The target is the phosphocarrier protein HPr from Planctomycetaceae.

Target sequence: MGADEPTRCRVTLAHRNGLHLSPITMLVKQASQFTSDIKISFNGKAASAKSALELMLLGATHGAELTIEAEGSDAGAAITAVSHILETEPESTP

Starting binder sequence: MSSKESIKKDVKEVKSLAEEILDLIIELDDEFDEELFEKAEEALQEATKFLRLLKAGGPIVDAERVLRRWKRRLRKILKELKELKEKEKSQ

Predicted starting complex, target first:
Amino acid sequence: MGADEPTRCRVTLAHRNGLHLSPITMLVKQASQFTSDIKISFNGKAASAKSALELMLLGATHGAELTIEAEGSDAGAAITAVSHILETEPESTP
Amino acid sequence: MSSKESIKKDVKEVKSLAEEILDLIIELDDEFDEELFEKAEEALQEATKFLRLLKAGGPIVDAERVLRRWKRRLRKILKELKELKEKEKSQ
């Protein structure tokens, strides 16, 4: 098998309170299911999607432009799951 | 020791406390007190905001005092989470 180029995606952070604890815990749980290395970049800083502290230290706010990079056999699925969480604020329905 | 070295030590400790707290929050998931979750979130957000300001290189007066306050607050939250984990384990 030849080496594949990293899969890359740009997203806008939809969460109104930014990358706060609730979306971070969801993100880490989802990202940890994938074998790929998953990296989220903002303002020249990078964080592993599997590290809650690194994600929190990004300081990403609502509307932040983030780059997701994944490398591994499941990189496409990983980017899809991670981008969905970042682009979608779950509603607190009754 | 110099103020810069003391600040670096304190930053590492605040990060370590924050990591332990975050690991417990993820481990406890659906099983912890909503009030404790909000307290932890507030403390983590404020501490990491301060850490980002320090990394940006601005002049920070009394950074050692501020970091000591965050160490105390994070240690208290970590203690509460560990107690909750012990209580959850017995059920």

All structures and binding outcomes here are in silico predictions, based on a model's assessment of the interface rather than on measurement.

## Variant 1: positions 22 and 26

What does Leu22Phe/Ile26Leu do in the binder's first helix? The pair is predicted to be neutral, so the starting design remains the parent, the best design so far. Phe22 keeps leucine's contacts with target Ala52, Leu53 and Met56 and also reaches Leu21, while Leu26 covers target Thr25, Val28 and Lys29 as isoleucine does. Binder Asp29 loses its salt bridge to target Lys29, and binder Phe37 leaves target Leu21, so gains and losses may cancel.

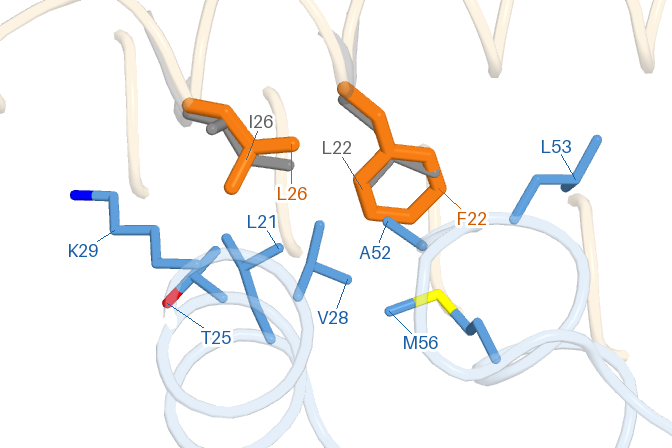
Leu22Phe/Ile26Leu near target Leu21, Val28 and Met56, with old side chains in gray, new ones in orange and target residues in blue. In every panel, a dashed line is a polar contact in that particular model; a bond that most other predictions lack is treated as absent in the text.

## Variant 2: positions 15 and 52

How does Lys15Trp/Arg52Ala fare? The modelled interface deteriorates sharply. In the first helix, Trp15 adds target Leu57 to lysine's contact with Leu53. In the second, Arg52 hydrogen-bonds to the backbone of target Met56 and lies against Leu57 and Gly59, none of which alanine maintains. Binder Leu51 also loses target Leu57. Removing the long, hydrogen-bonding arginine is the likelier cost.

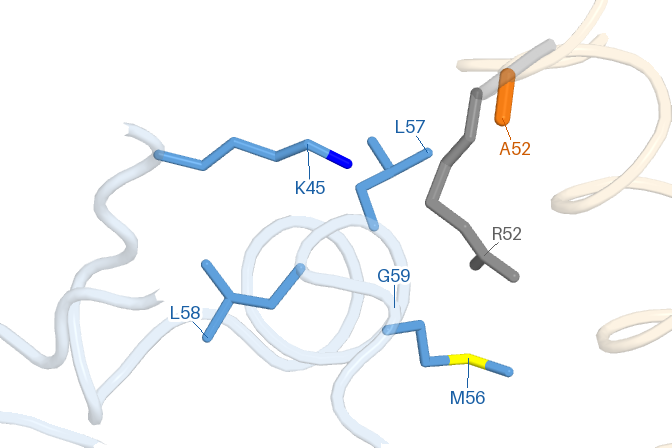
Arg52Ala beside target Met56, Leu57 and Gly59.

## Variant 3: positions 22, 26 and 29

What follows from Leu22Phe/Ile26Arg/Asp29Glu? A large loss is predicted. Phe22 makes the same contacts as in variant 1, and Glu29, in the loop between the first two helices, preserves the salt bridge to target Lys29. Arg26, however, only grazes target Val28 and gives up Thr25 and Lys29. A positive charge probably suits neither this largely nonpolar patch nor the nearby lysine.

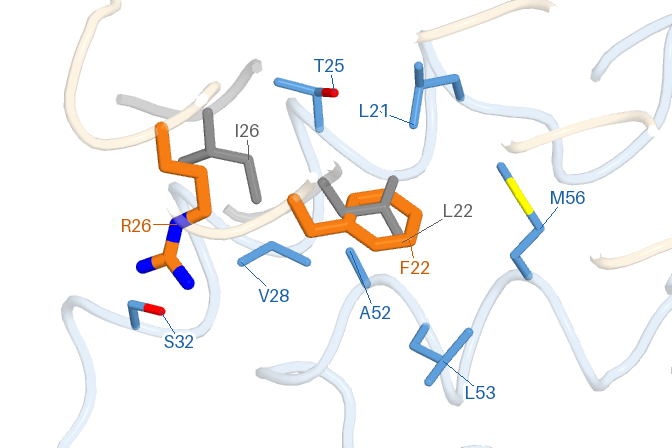
Leu22Phe/Ile26Arg with target Leu21, Thr25, Val28 and Met56.

## Variant 4: positions 26 and 41

What is the effect of Ile26Leu/Glu41Ile? The calculation strongly disfavors it. Leu26 holds target Thr25 and Val28 but not Lys29. In the second helix, Ile41 still touches target Leu21, yet its hydrocarbon side chain cannot replace glutamate's hydrogen bond to that residue's backbone. The binder's Asp29 salt bridge and Phe37 contact vanish too, but they also do in the neutral variant 1, which points toward the missing hydrogen bond.

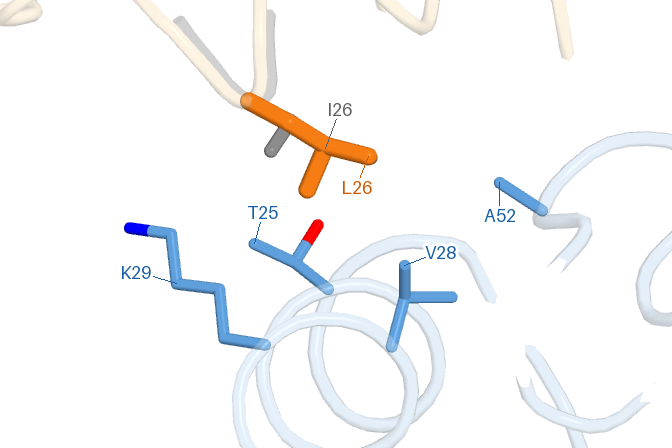
Ile26Leu next to target Thr25, Val28 and Lys29.

## Variant 5: positions 18, 45 and 48

How does the binder respond to Ala18Leu/Gln45Asn/Thr48Leu? This combination is predicted to be very harmful. Leu18, in the first helix, meets target Leu53 more fully than alanine does. In the second helix, Leu48 retains threonine's partners, target Met56 and Leu57, but the shorter Asn45 loses His20 and scarcely reaches Met56. Binder Lys15, Leu44 and Leu51 all shed contacts, suggesting that the added bulk disturbs the neighbors' fit.

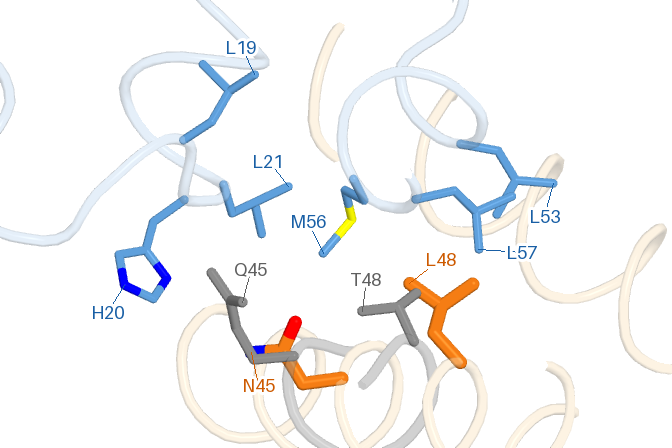
Thr48Leu and Gln45Asn near target His20, Met56 and Leu57.

## Variant 6: positions 34, 45 and 53

What comes of Glu34Lys/Gln45Met/Leu53Gln? The modelled interface improves, and this variant becomes the parent. Binder positions 34 and 53, both in the second helix, have no lasting contact with the target before or after. Met45 lies against target His20 and Met56, just as glutamine does. Its flexible, nonpolar chain may suit those neighbors better, but the contacts do not explain the gain, and no one mutation can take the credit.

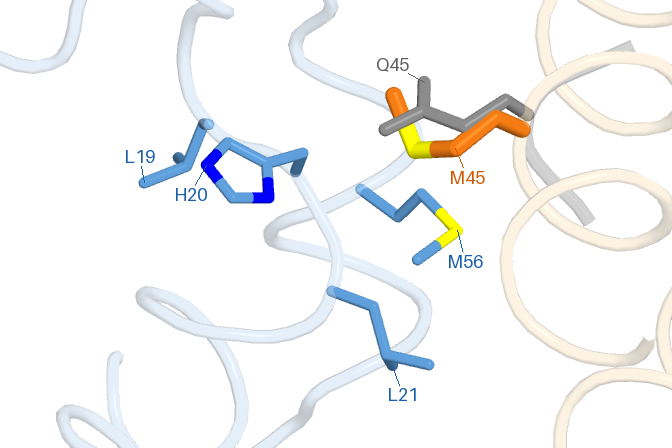
Gln45Met beside target His20 and Met56.

## Variant 7: positions 22 and 52

Where does Leu22Gln/Arg52Tyr take the new parent? It brings a heavy predicted loss. The model cannot place the binder reliably, so only the old contacts offer clues. Glutamine puts a polar amide where leucine meets the nonpolar target residues Ala52 and Leu53. Tyrosine replaces the flexible arginine that bonds to the backbone of target Met56 with a rigid ring. Either could be responsible.

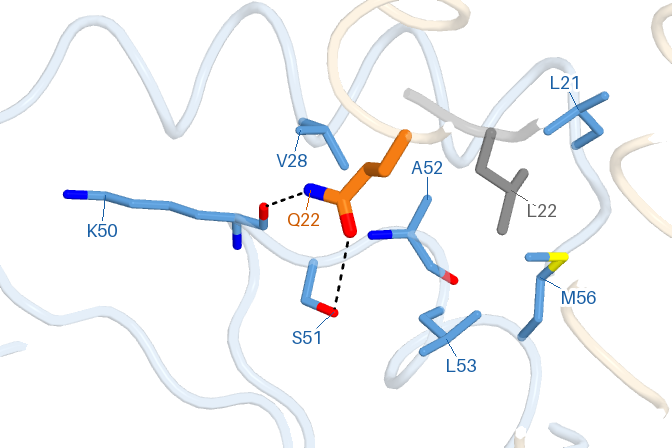
Leu22Gln near target Ala52, Leu53 and Met56.

## Variant 8: positions 29, 37 and 52

How is Asp29Glu/Phe37Tyr/Arg52Ser judged? It is disfavored by the calculation. Glu29 keeps the salt bridge and lies more closely along target Lys29. Tyr37, in the second helix, stays on target Leu21 and adds a hydrogen bond to the backbone of Ser22. Ser52, though, loses the bond to target Met56 and merely brushes Lys45 and Leu57. The new contacts apparently cannot make up for the arginine.

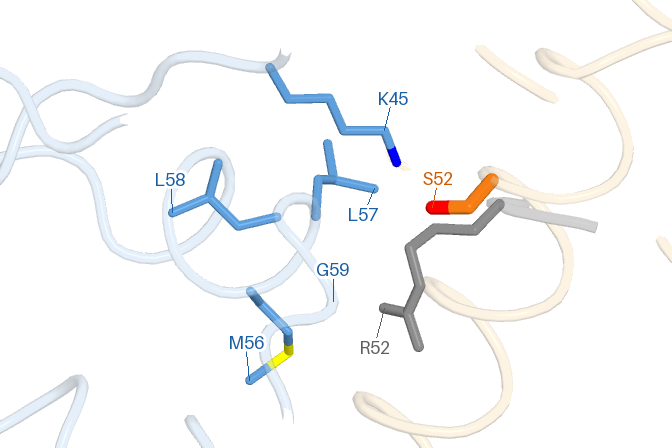
Arg52Ser with target Lys45, Met56, Leu57 and Gly59.

## Variant 9: position 41

What does Glu41Asn do on its own? The mutation is predicted to be beneficial and is carried forward. Asparagine keeps both the packing against target Leu21 and the hydrogen bond to its backbone, while dropping a bond that the parent's glutamate makes to target His20. Binder Phe37 gains contact with target Ser22. A short, neutral amide may serve the backbone bond without the cost of partly burying a charge.

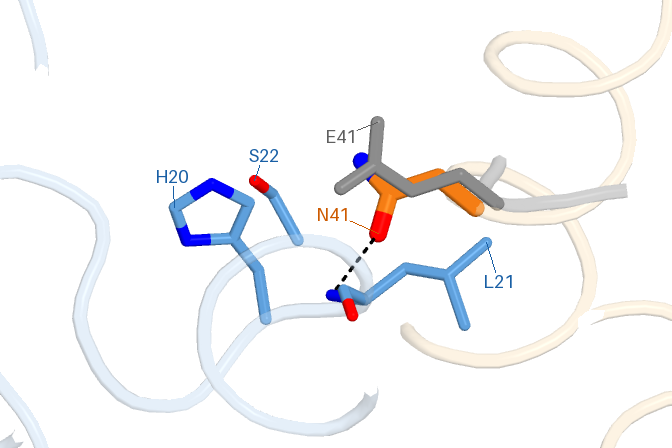
Glu41Asn beside target His20, Leu21 and Ser22.

## Variant 10: positions 22 and 26

What happens with Leu22Gln/Ile26Leu? The pair is predicted to be severely deleterious, and no dependable binding pose emerges. In the parent, Leu22 rests on target Ala52 and Leu53, and Ile26 on Thr25, Val28 and Lys29. Leu26 is tolerated in variant 1, whereas both variants with Gln22 lack a convincing pose. Polarity at binder position 22 is therefore the stronger suspect.

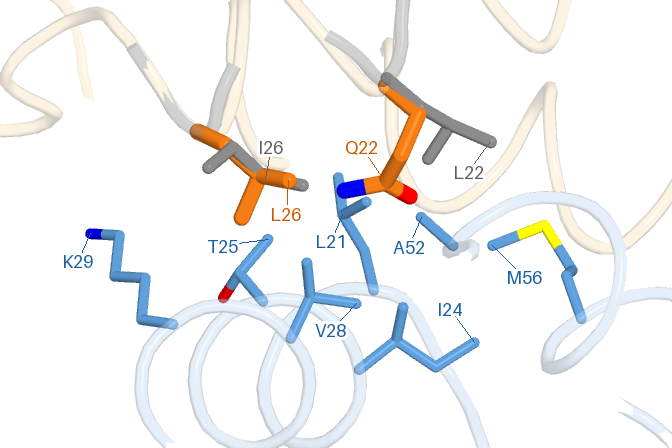
Ile26Leu/Leu22Gln laid onto the parent's pose, near target Thr25, Val28, Ala52 and Met56.

## Variant 11: positions 26 and 48

What is the verdict on Ile26Asp/Thr48Ile? The calculation disfavors it heavily and yields no trustworthy pose. Aspartate would bring a short, charged group to isoleucine's place on target Thr25, Val28 and Lys29, probably sacrificing nonpolar packing despite the nearby lysine. Ile48 would add bulk and remove a hydroxyl where threonine meets target Met56 and Leu57. The two effects cannot be separated.

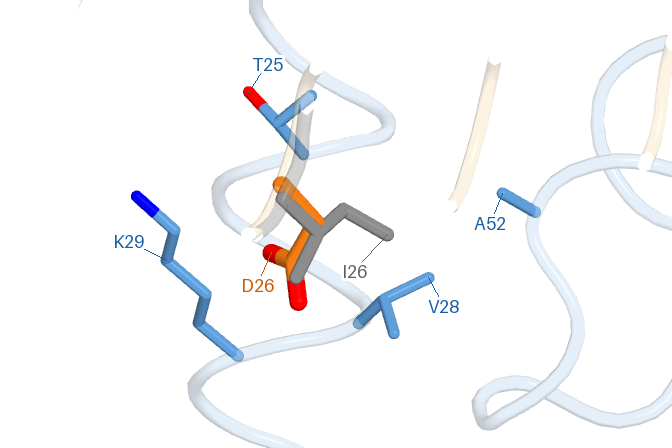
Ile26Asp superimposed on the parent's pose, beside target Thr25, Val28 and Lys29.

## Variant 12: positions 18 and 29

How does Ala18Val/Asp29Tyr compare with the parent? The result is a predicted loss. Val18 firms up alanine's marginal contact with target Leu53. Tyr29 trades the salt bridge for packing against target Thr25 and Lys29, and binder Ile26 loses those same two partners. The ring may displace a useful neighbor as well as removing the charge pair.

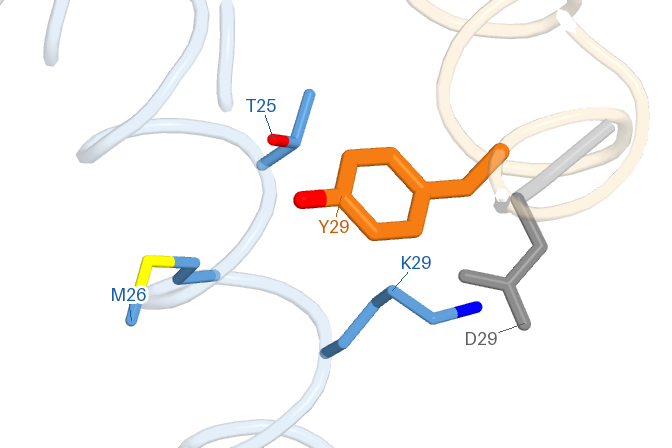
Asp29Tyr near target Thr25, Met26 and Lys29.

## Variant 13: positions 29 and 44

What does Asp29Glu/Leu44Trp bring? The modelled interface deteriorates badly, leaving the binder's placement uncertain. Glu29 preserves the salt bridge to target Lys29 in variants 3 and 8, so it seems the milder mutation. Leu44, in the second helix, sits against target Leu21 and Met56, where tryptophan's double ring is plausibly too large to fit.

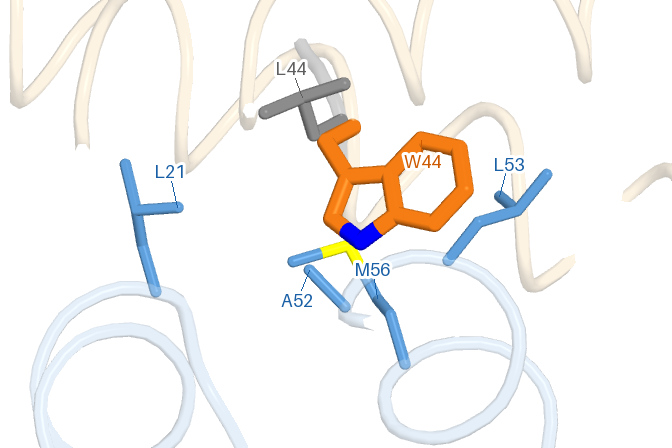
Leu44Trp overlaid on the parent's pose, with target Leu21 and Met56.

## Variant 14: positions 22, 44 and 52

How does Leu22Met/Leu44Val/Arg52Asn turn out? A large loss is predicted. Met22 adds target Leu21 and Met56 to leucine's contacts, but the shorter Val44 loses Leu21 and hardly meets Met56. Asn52 makes no backbone bond and only skims target Lys45, Leu57 and Gly59. Binder Phe37 and Met45 lose contacts as well, so shortening two side chains seems to loosen much of the second helix's grip.

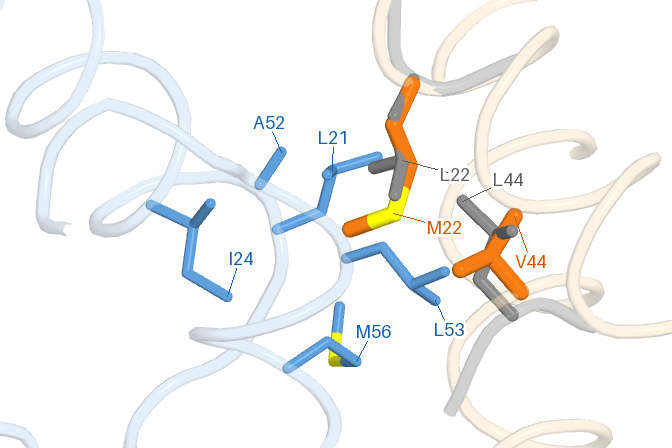
Leu22Met/Leu44Val among target Leu21, Ala52, Leu53 and Met56.

## Variant 15: positions 22 and 32

What changes with Leu22Phe/Phe32Val? There is a predicted gain, and the variant takes over as parent. The parent's Leu22 touches target Ala52 and Leu53, while the larger ring also spans Leu21 and Met56. Binder position 32, in the loop, has no stable target contact with either side chain. Fuller nonpolar packing is a reasonable explanation, although Phe22 is never tested alone and brings no net gain in variants 1 and 3, with different accompanying mutations.

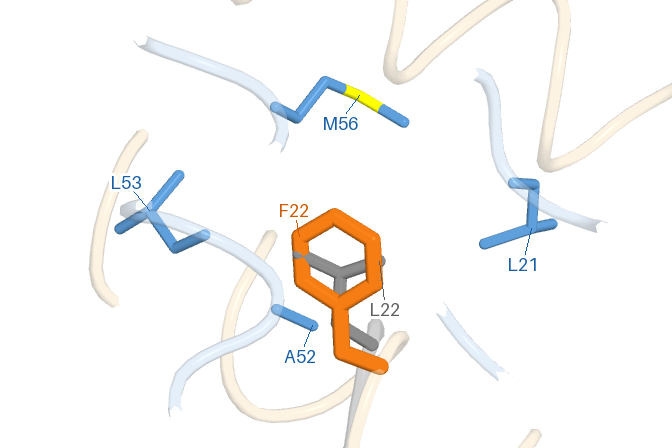
Leu22Phe against target Leu21, Ala52, Leu53 and Met56.

## Variant 16: positions 30 and 52

What is the result of Asp30Pro/Arg52Ile? The pair is predicted to be highly harmful. Ile52 keeps target Leu57 and removes a positive charge close to target Lys45, but forfeits Gly59 and the bond to the Met56 backbone. Loop position 30 makes no persistent target contact either way, though proline could reshape the loop. That would fit the accompanying loss of the binder's Asp29 salt bridge and Phe37 contacts.

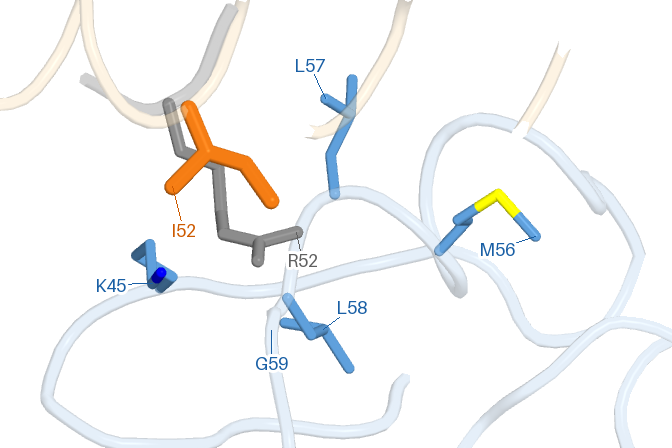
Arg52Ile near target Lys45, Met56, Leu57 and Gly59.

## Variant 17: positions 15, 41 and 44

How does the calculation treat Lys15Trp/Asn41Glu/Leu44Asp? It strongly disfavors the combination and settles on no reliable pose. Trp15 replaces a lysine lying on target Leu53, and Glu41 undoes the gain of variant 9. Asp44 is probably the most disruptive, since it puts a carboxylate where leucine meets the hydrophobic side chains of target Leu21 and Met56.

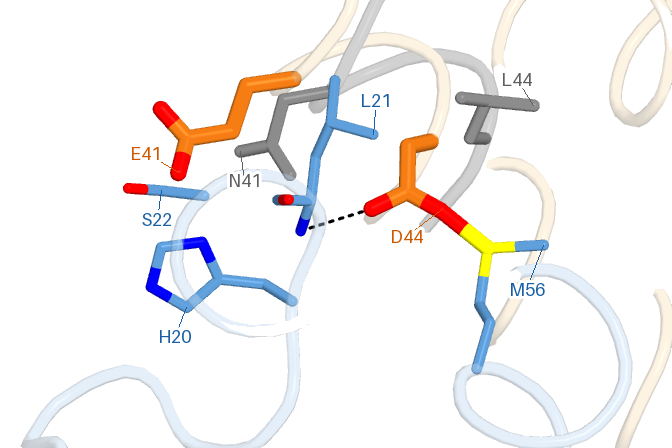
Asn41Glu/Leu44Asp placed on the parent's pose, beside target His20, Leu21 and Met56.

## Variant 18: positions 18, 45 and 48

What does Ala18Val/Met45Leu/Thr48Val do? It is predicted to be markedly deleterious. Val18, like alanine, only just reaches target Leu53. Leu45 keeps target His20 and Met56, and Val48 keeps Met56 and Leu57. The only contact lost is between binder Leu51 and target Leu57, which hardly explains so large an effect.

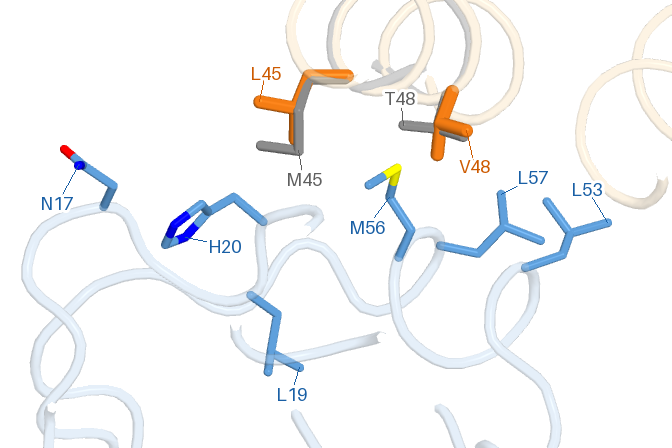
Met45Leu/Thr48Val near target His20, Met56 and Leu57.

## What the target asks of a binder

The best design overall is variant 15, which carries Leu22Phe/Phe32Val/Glu34Lys/Glu41Asn/Gln45Met/Leu53Gln. Its modelled interface is far better than the starting design's and is predicted with confidence.

Final binder sequence: MSSKESIKKDVKEVKSLAEEIFDLIIELDDEVDKELFEKANEALMEATKFLRQLKAGGPIVDAERVLRRWKRRLRKILKELKELKEKEKSQ

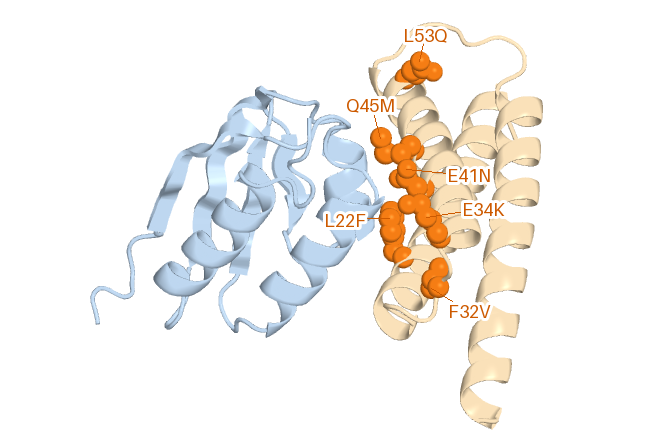
The whole final complex, with the target in pale blue, the binder in pale orange and the side chains that differ from the start as orange spheres.

The predictions favor two helices covering the target's hydrophobic Leu21, Val28, Ala52, Leu53, Met56 and Leu57, with a few polar anchors. Only Glu41Asn is tested alone, so the other preferences are inferred from combinations.

On the binder's first helix, the favored residues are large and nonpolar: phenylalanine at 22, spanning target Leu21 to Met56, and isoleucine at 26, over Thr25, Val28 and Lys29. Binder Lys15 and Glu19 flank target Leu53, and Ile25 adds cover for Leu21. In the loop, an acidic residue at 29 pairs with target Lys29.

On the second helix, the predictions favor Phe37 and Leu44 against target Leu21, Met45 by His20 and Met56, and Thr48 and Leu51 against Leu57. Asn41 and Arg52 supply hydrogen bonds to the backbone of target Leu21 and Met56, respectively. Every variant that replaces binder Leu44, Thr48 or Arg52 is disfavored.

The predictions argue against glutamine at binder position 22, either charge at 26, loss of hydrogen bonding at 41 or 52, and a bulkier, smaller or charged residue at 44. Extra hydrophobicity at 15, 18 or 48 never accompanies a predicted gain, so nonpolar bulk appears useful only where it fits.